The nanobody covered a helical surface of a four-helix bundle protein from Flavobacteriia, where acidic side chains and arginines lay alongside isoleucines and aromatic rings. All structures and effects described here came from computation rather than measurement and may not reflect real binding.

Target sequence: MNVYRSTEAIRDLLDIAEIYSDRCYYRGFPREGDEFLSIARRIYNRFEEVSKGNRQNETRAWSALHHTLSRCERRADHLRKLQIIDKEELLFIRECMEEVHKYIRRYFAKRDAPDWRRGA

Starting nanobody sequence: QVQLQESGGGLVQAGGSLRLSCAASGGTSSIKTMGWFRQAPGKEREFVAASPRYVNYTYYADSVRGRFTISRDNAKNTVYLEMNSLKPEDTAVYYCAASRRLKGLVRRPSDVDFWGQGTQVTVSS

This is the structural model for those sequences.
């Protein structure tokens, strides 16, 4: 399983969340900045939980990460509506989240595949 | 292997203008931020400007703000530094710098993953 692309996307998301939080503070929206940064950090934590491979919590861990990604998308849309970020910046956030979604889909596809597809 | 090649340095009179270019090659998809540092004789290498790839914002050292403009051509993996109203204090070796992080070049040489060889800028009185 190739985790490097999703790890890079989460690192990028954390980096831009710090940048956008600073911009939110400058623009007079400190609460929105704090919320976006908090959600980005929670995505990292949820991603680590999924990556540890806890078999009994796989569906719950996936659901929690998915809900956190959805919240992040709504917060990013809100930053766009406030004109704190532009369309290209919003698109990049969505691309980062899509890499995490791809990782999750690949994980469950491999787990549910016949043994000959898993290579084990 | 990321490689950075600077060009455009030279000798210019005070008040003049100069444009630096830096082309990146090899493994460039890993580069998230490009920018410029400079080092005057007897001084530490200092930050000049940075352009993160996916952020509509550019960063400048206070000493160059309003006089220098950084820009980027993502299709050519090239970053530019337009230097206007040059002063003798701007005399330095200018280094192209790149980072795998979107914030990795903002303040410190230790945040830089790749360095160019440098190009000399000399501003005469």

Residues were numbered sequentially along each chain, not by an antibody scheme. In the starting binder, Lys32 of CDR1 formed salt bridges with target Glu8 and Asp12. In CDR2, Tyr54, Val55 and Asn56 met target Phe92, Ile19 and the Asp86/Glu89 pair, respectively, while Arg101, Leu102 and Lys103 of CDR3 gathered around target Asp15.

With tyrosine in place of Asn56, the first design was predicted to hold the target far more weakly. The asparagine had hydrogen-bonded to target Asp86 and made a backbone hydrogen bond with Glu89. The variant could not be placed reliably, so its contacts offered no explanation, and the starting sequence remained the working design.

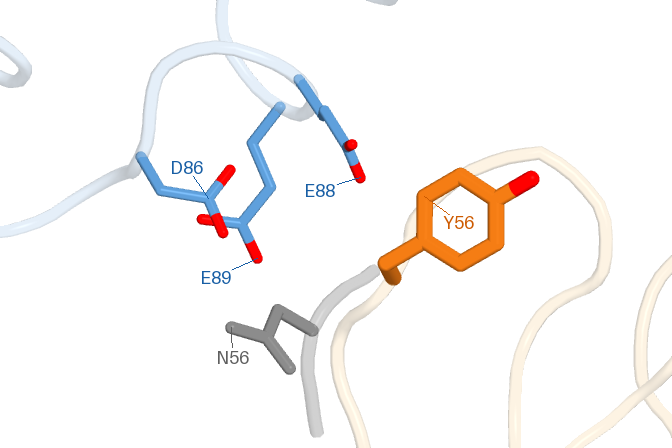
Tyrosine (orange) in place of binder Asn56 (gray), with target Asp86, Glu88 and Glu89 in blue. These views use one predicted model apiece and draw its polar contacts as dashes; the description keeps to bonds found in a majority of the models.

When isoleucine was put in place of Leu102, predicted binding improved. Both side chains lay against target Asp12, Ile16 and Phe92, but isoleucine packed against Asp15 where leucine had made a backbone hydrogen bond. Binder Lys103 picked up such a bond, and Val55 reached target Ile16 and Tyr20, although binder Asn56 lost its bond to target Asp86. Branching nearer the backbone may have seated both loops more closely. The swap was kept.

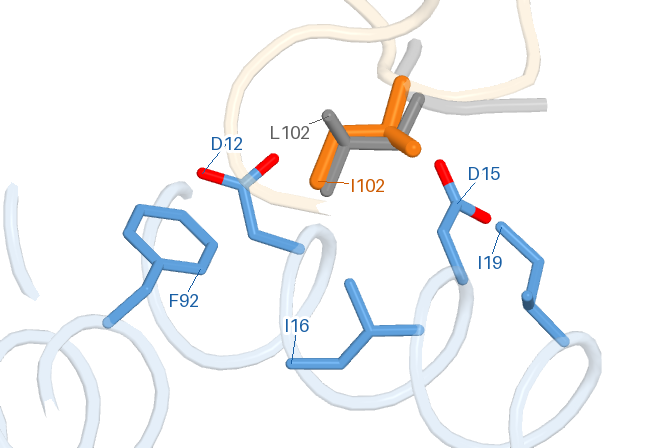
Isoleucine in place of binder Leu102, with target Asp12, Asp15, Ile16, Ile19 and Phe92.

Serine in place of Asn56 gave a modelled interface far worse than that of the working design. Asparagine had by then made backbone hydrogen bonds with target Arg23 and Glu89, whereas serine bonded only to Glu89. The contacts just gained by binder Val55 and Lys103 also vanished, suggesting a disturbance that spread to CDR3. Asparagine stayed.

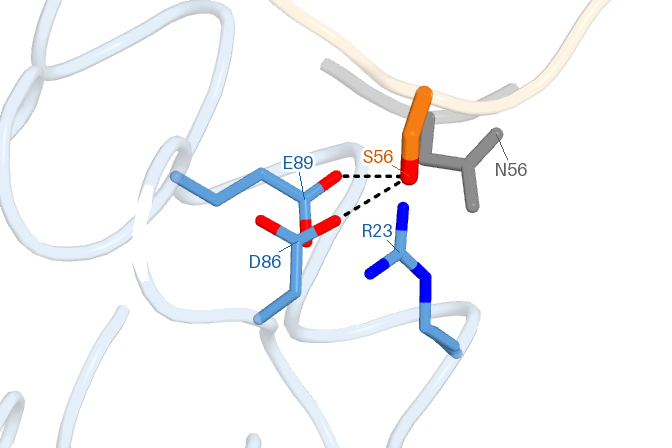
Serine in place of binder Asn56, with target Arg23, Asp86 and Glu89.

With aspartate in place of Tyr54, lysine in place of Arg101 and serine in place of Arg107 in CDR3, the target was expected to be held far more weakly. Aspartate still touched target Phe92, but Lys101 and Ser107 made no lasting contact, ending both arginines' salt bridges to target Asp15 and the one to Glu18. The binder shifted, and CDR3 lost packing against target Ile16 and Ile19. Weaker charge pairing was a plausible cause, though no swap was isolated. None was kept.

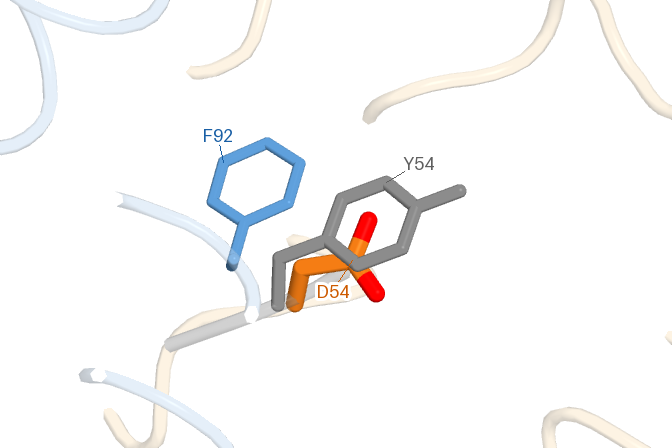
Aspartate in place of binder Tyr54, with target Phe92.

When a design combined valine in place of Tyr54, tyrosine in place of Asn56 and glutamine in place of Arg101, predicted binding was far poorer. Valine maintained contact with target Phe92, but Tyr56 only grazed target Arg23 and Glu89. Neutral glutamine could not reproduce the salt bridge to target Asp15, and binder Arg107 lost its bridge to target Glu18. Any of these losses could have contributed, and the design was dropped.

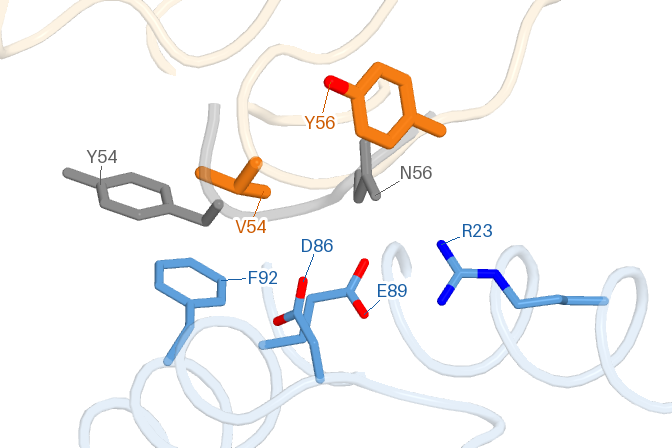
Tyrosine in place of binder Asn56 and valine in place of Tyr54, with target Arg23, Asp86, Glu89 and Phe92.

Glutamate in place of Tyr57 in CDR2 gave a better computed interface than the working design had. Tyrosine had scarcely reached target Ile19 and Arg23, whereas glutamate packed against the first and formed a salt bridge with the second. That pairing apparently outweighed the like charge of nearby target Glu89. Binder Asn56 also regained its hydrogen bond to target Asp86 while losing the one to Arg23. Glu57 joined Ile102 in the working design.

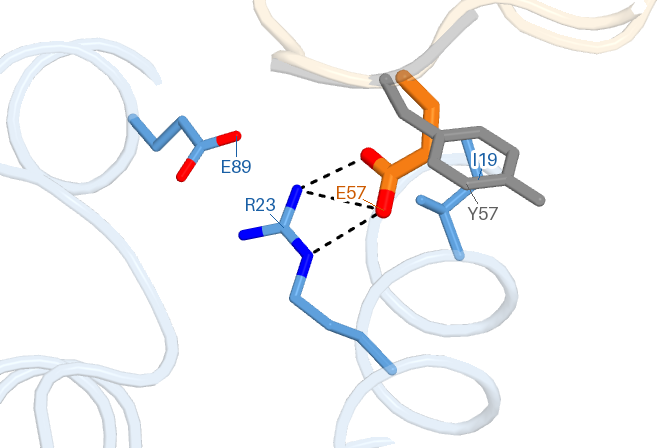
Glutamate in place of binder Tyr57, with target Ile19, Arg23 and Glu89.

With leucine in place of Val55, the predicted hold on the target was far weaker. Valine had nestled against target Ile16, Ile19 and Tyr20, and leucine, although longer, missed Ile16. Binder Glu57 came away from target Ile19, and binder Lys103 lost its backbone bond to target Asp15. The extra bulk probably fitted this hydrophobic patch badly, and valine was retained.

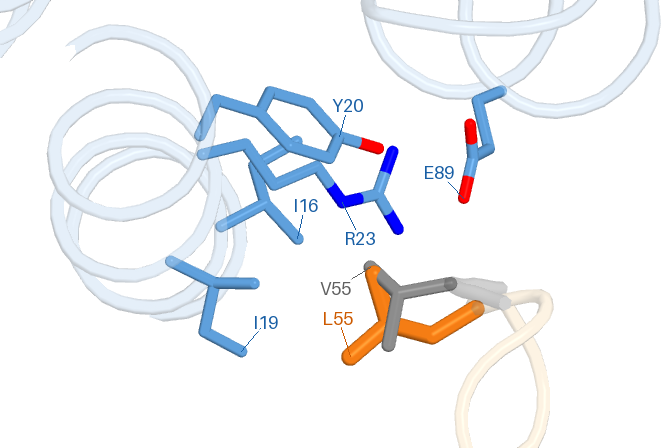
Leucine in place of binder Val55, with target Ile16, Ile19, Tyr20, Arg23 and Glu89.

When alanine in place of Thr33, histidine in place of Tyr54 and tyrosine in place of Asn56 were introduced together, predicted binding was better. Position 33 in CDR1 made no persistent contact either way, and histidine preserved the packing against target Phe92. Tyr56 gave up asparagine's bonds to target Asp86 and Glu89 but lay against Arg23 and hydrogen-bonded to it. Because tyrosine had appeared here in two much poorer designs, its effect seemed to depend on the surrounding sequence. No single swap could be credited, and all three entered the working design.

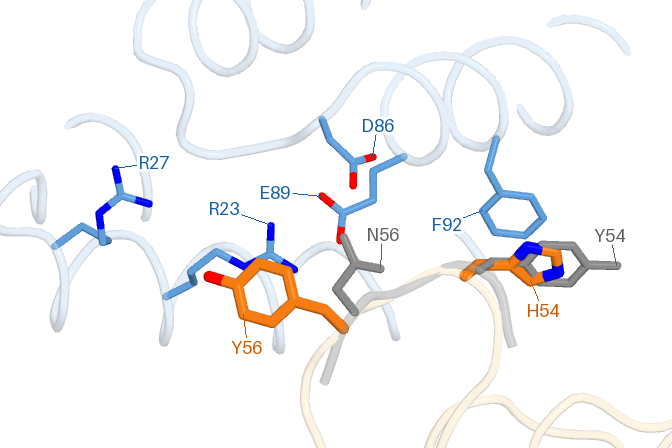
Tyrosine in place of binder Asn56 and histidine in place of Tyr54, with target Arg23, Arg27, Asp86, Glu89 and Phe92.

Arginine in place of Tyr56 left the modelled interface about equal to that of the working design. The contacts with target Arg23 gave way to a salt bridge with Asp86 and a backbone hydrogen bond with Glu89, while the new positive charge sat close to target Arg27. Gains and losses appeared to cancel, and tyrosine stayed.

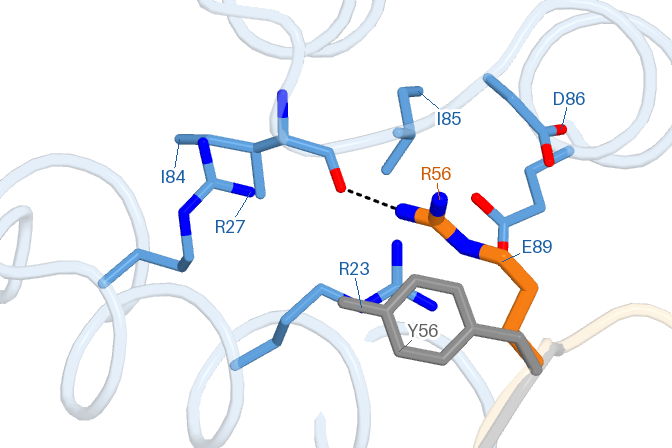
Arginine in place of binder Tyr56, with target Arg23, Arg27, Asp86 and Glu89.

With glycine in place of Lys32, glutamine in place of Glu57 and arginine in place of Lys103, the binder was predicted to grip far more weakly. The original residues had formed salt bridges with target Asp12, Arg23 and Glu18, respectively, and two of the swaps removed the necessary charge. No dependable binding arrangement emerged, so the cause remained uncertain. The swaps were discarded.

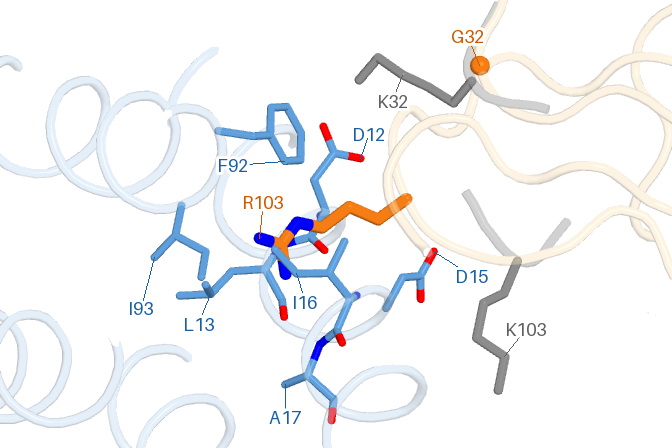
Arginine in place of binder Lys103 and glycine in place of Lys32, overlaid on the earlier design's pose, with target Asp12, Asp15, Ile16 and Phe92.

When a design carried phenylalanine in place of Tyr56, methionine in place of Arg101 and leucine in place of Ile102, computed binding was poorer. Phenylalanine and methionine still rested against target Arg23 and Arg11, but without the hydroxyl and the charge, the hydrogen bond to Arg23 and the salt bridge to Asp15 were gone. Leucine lost contact with target Ile16. Each swap thus removed an interaction, though their effects could not be separated. The working design stood.

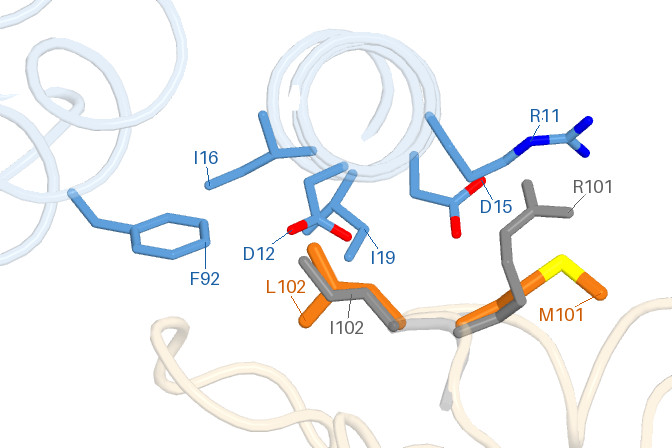
Leucine in place of binder Ile102 and methionine in place of Arg101, with target Arg11, Asp12, Asp15, Ile16 and Phe92.

Leucine in place of Val55, now flanked by His54 and Tyr56, gave a predicted interface far worse than that of the working design. Leucine again missed target Ile16, and this time binder Ile102 lost a backbone bond it had formed with target Asp15. The same result with different neighbours pointed to a misfit of leucine itself, and the swap was not adopted.

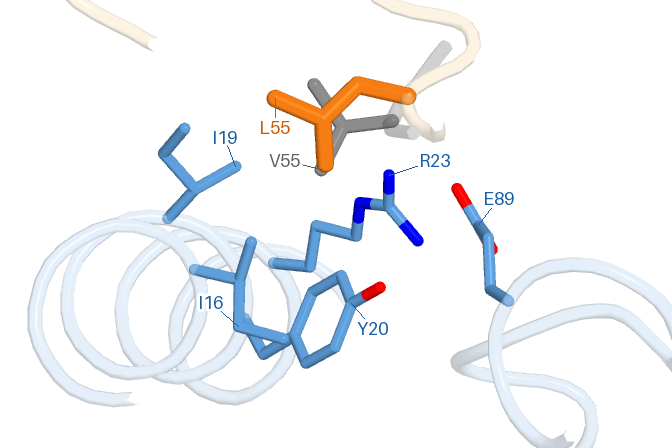
Leucine in place of binder Val55, with target Ile16, Ile19, Tyr20, Arg23 and Glu89.

With arginine in place of Tyr56, leucine in place of Glu57 and proline in place of Lys103, the expected hold was far weaker, and the complex could not be modelled with confidence. Lys103 had stretched along target Asp15, Glu18 and Ile19, pairing with Glu18. Proline lacks that reach and charge and restricts the backbone, while leucine could not form a salt bridge with target Arg23. Since Arg56 alone had been tolerated, the other two swaps were the likelier causes. All three were set aside.

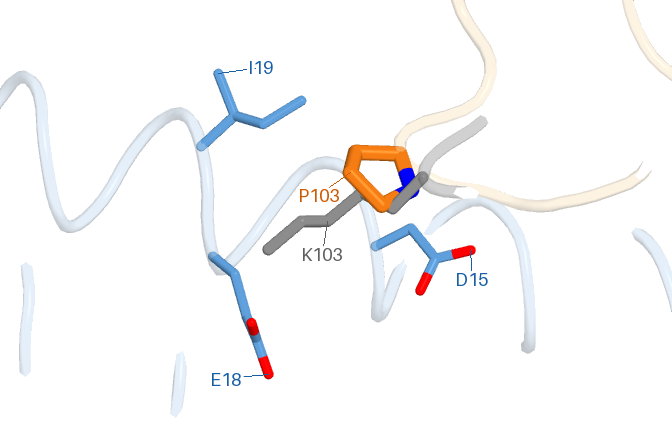
Proline in place of binder Lys103, with target Asp15, Glu18 and Ile19.

When histidine in place of Tyr56 was combined with arginine in place of Glu57 and valine in place of Ile102, predicted binding was far poorer. Histidine made hydrogen bonds with target Arg23, Asp86 and Glu89, and valine kept all of isoleucine's packing partners. Arg57, however, had no salt bridge to target Arg23, and binder Val55 lost touch with target Ile19. The charge reversal was a plausible but unisolated cause, and the design was not kept.

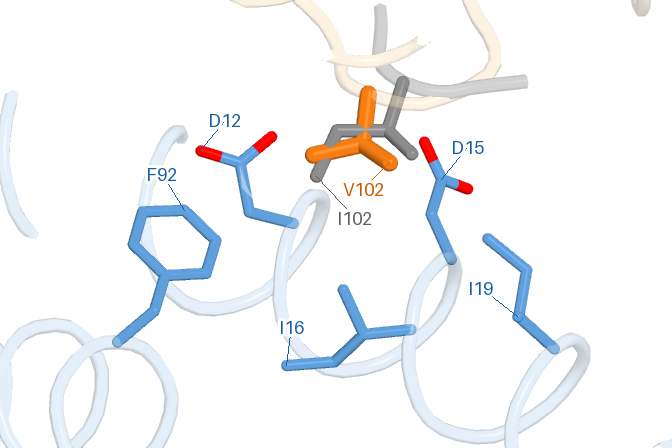
Valine in place of binder Ile102, with target Asp12, Asp15, Ile16, Ile19 and Phe92.

Methionine in place of Val55 gave a computed interface worse than that of the working design. It packed against target Ile19 alone, losing Ile16 and Tyr20. A new backbone hydrogen bond between binder His54 and target Tyr20 may have made the setback smaller than with leucine, but neither longer side chain reproduced the fit of valine, which stayed.

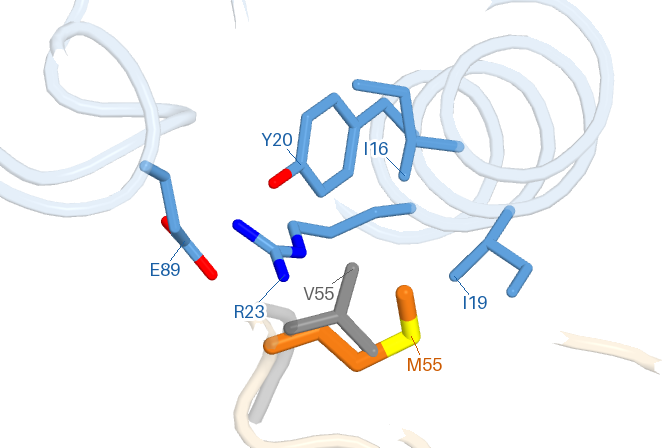
Methionine in place of binder Val55, with target Ile16, Ile19, Tyr20, Arg23 and Glu89.

The best design overall was the eighth, which differed from the start by Ala33, His54, Tyr56, Glu57 and Ile102. It was predicted to bind far better than the starting nanobody, and its interface was modelled with confidence.

Final sequence: QVQLQESGGGLVQAGGSLRLSCAASGGTSSIKAMGWFRQAPGKEREFVAASPRHVYETYYADSVRGRFTISRDNAKNTVYLEMNSLKPEDTAVYYCAASRRIKGLVRRPSDVDFWGQGTQVTVSS

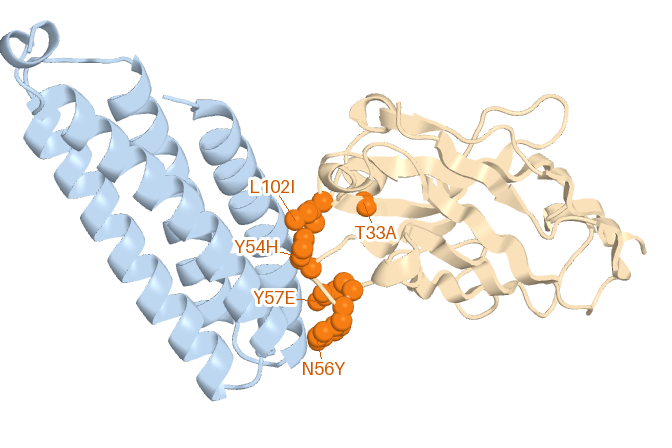
The whole final complex, with the target pale blue, the binder pale orange and the side chains that differ from the start as orange spheres.

The predictions favored a binder with β-branched hydrophobic side chains at the centre of the interface: Val55 against target Ile16, Ile19 and Tyr20, and Ile102 against target Ile16 and Phe92. Around these they favored complementary charges, with binder Glu57 facing target Arg23 and binder Lys32, Arg101, Lys103 and Arg107 facing the target's acidic stretch of Asp12, Asp15 and Glu18, although the basic residues were changed only in combinations. Binder position 54 accommodated a tyrosine or histidine ring against target Phe92, and position 56 accepted tyrosine or arginine about equally once the other retained swaps were present. The predictions argued against longer side chains at 55, serine at 56, leucine at 102, and combinations that removed or reversed the paired charges.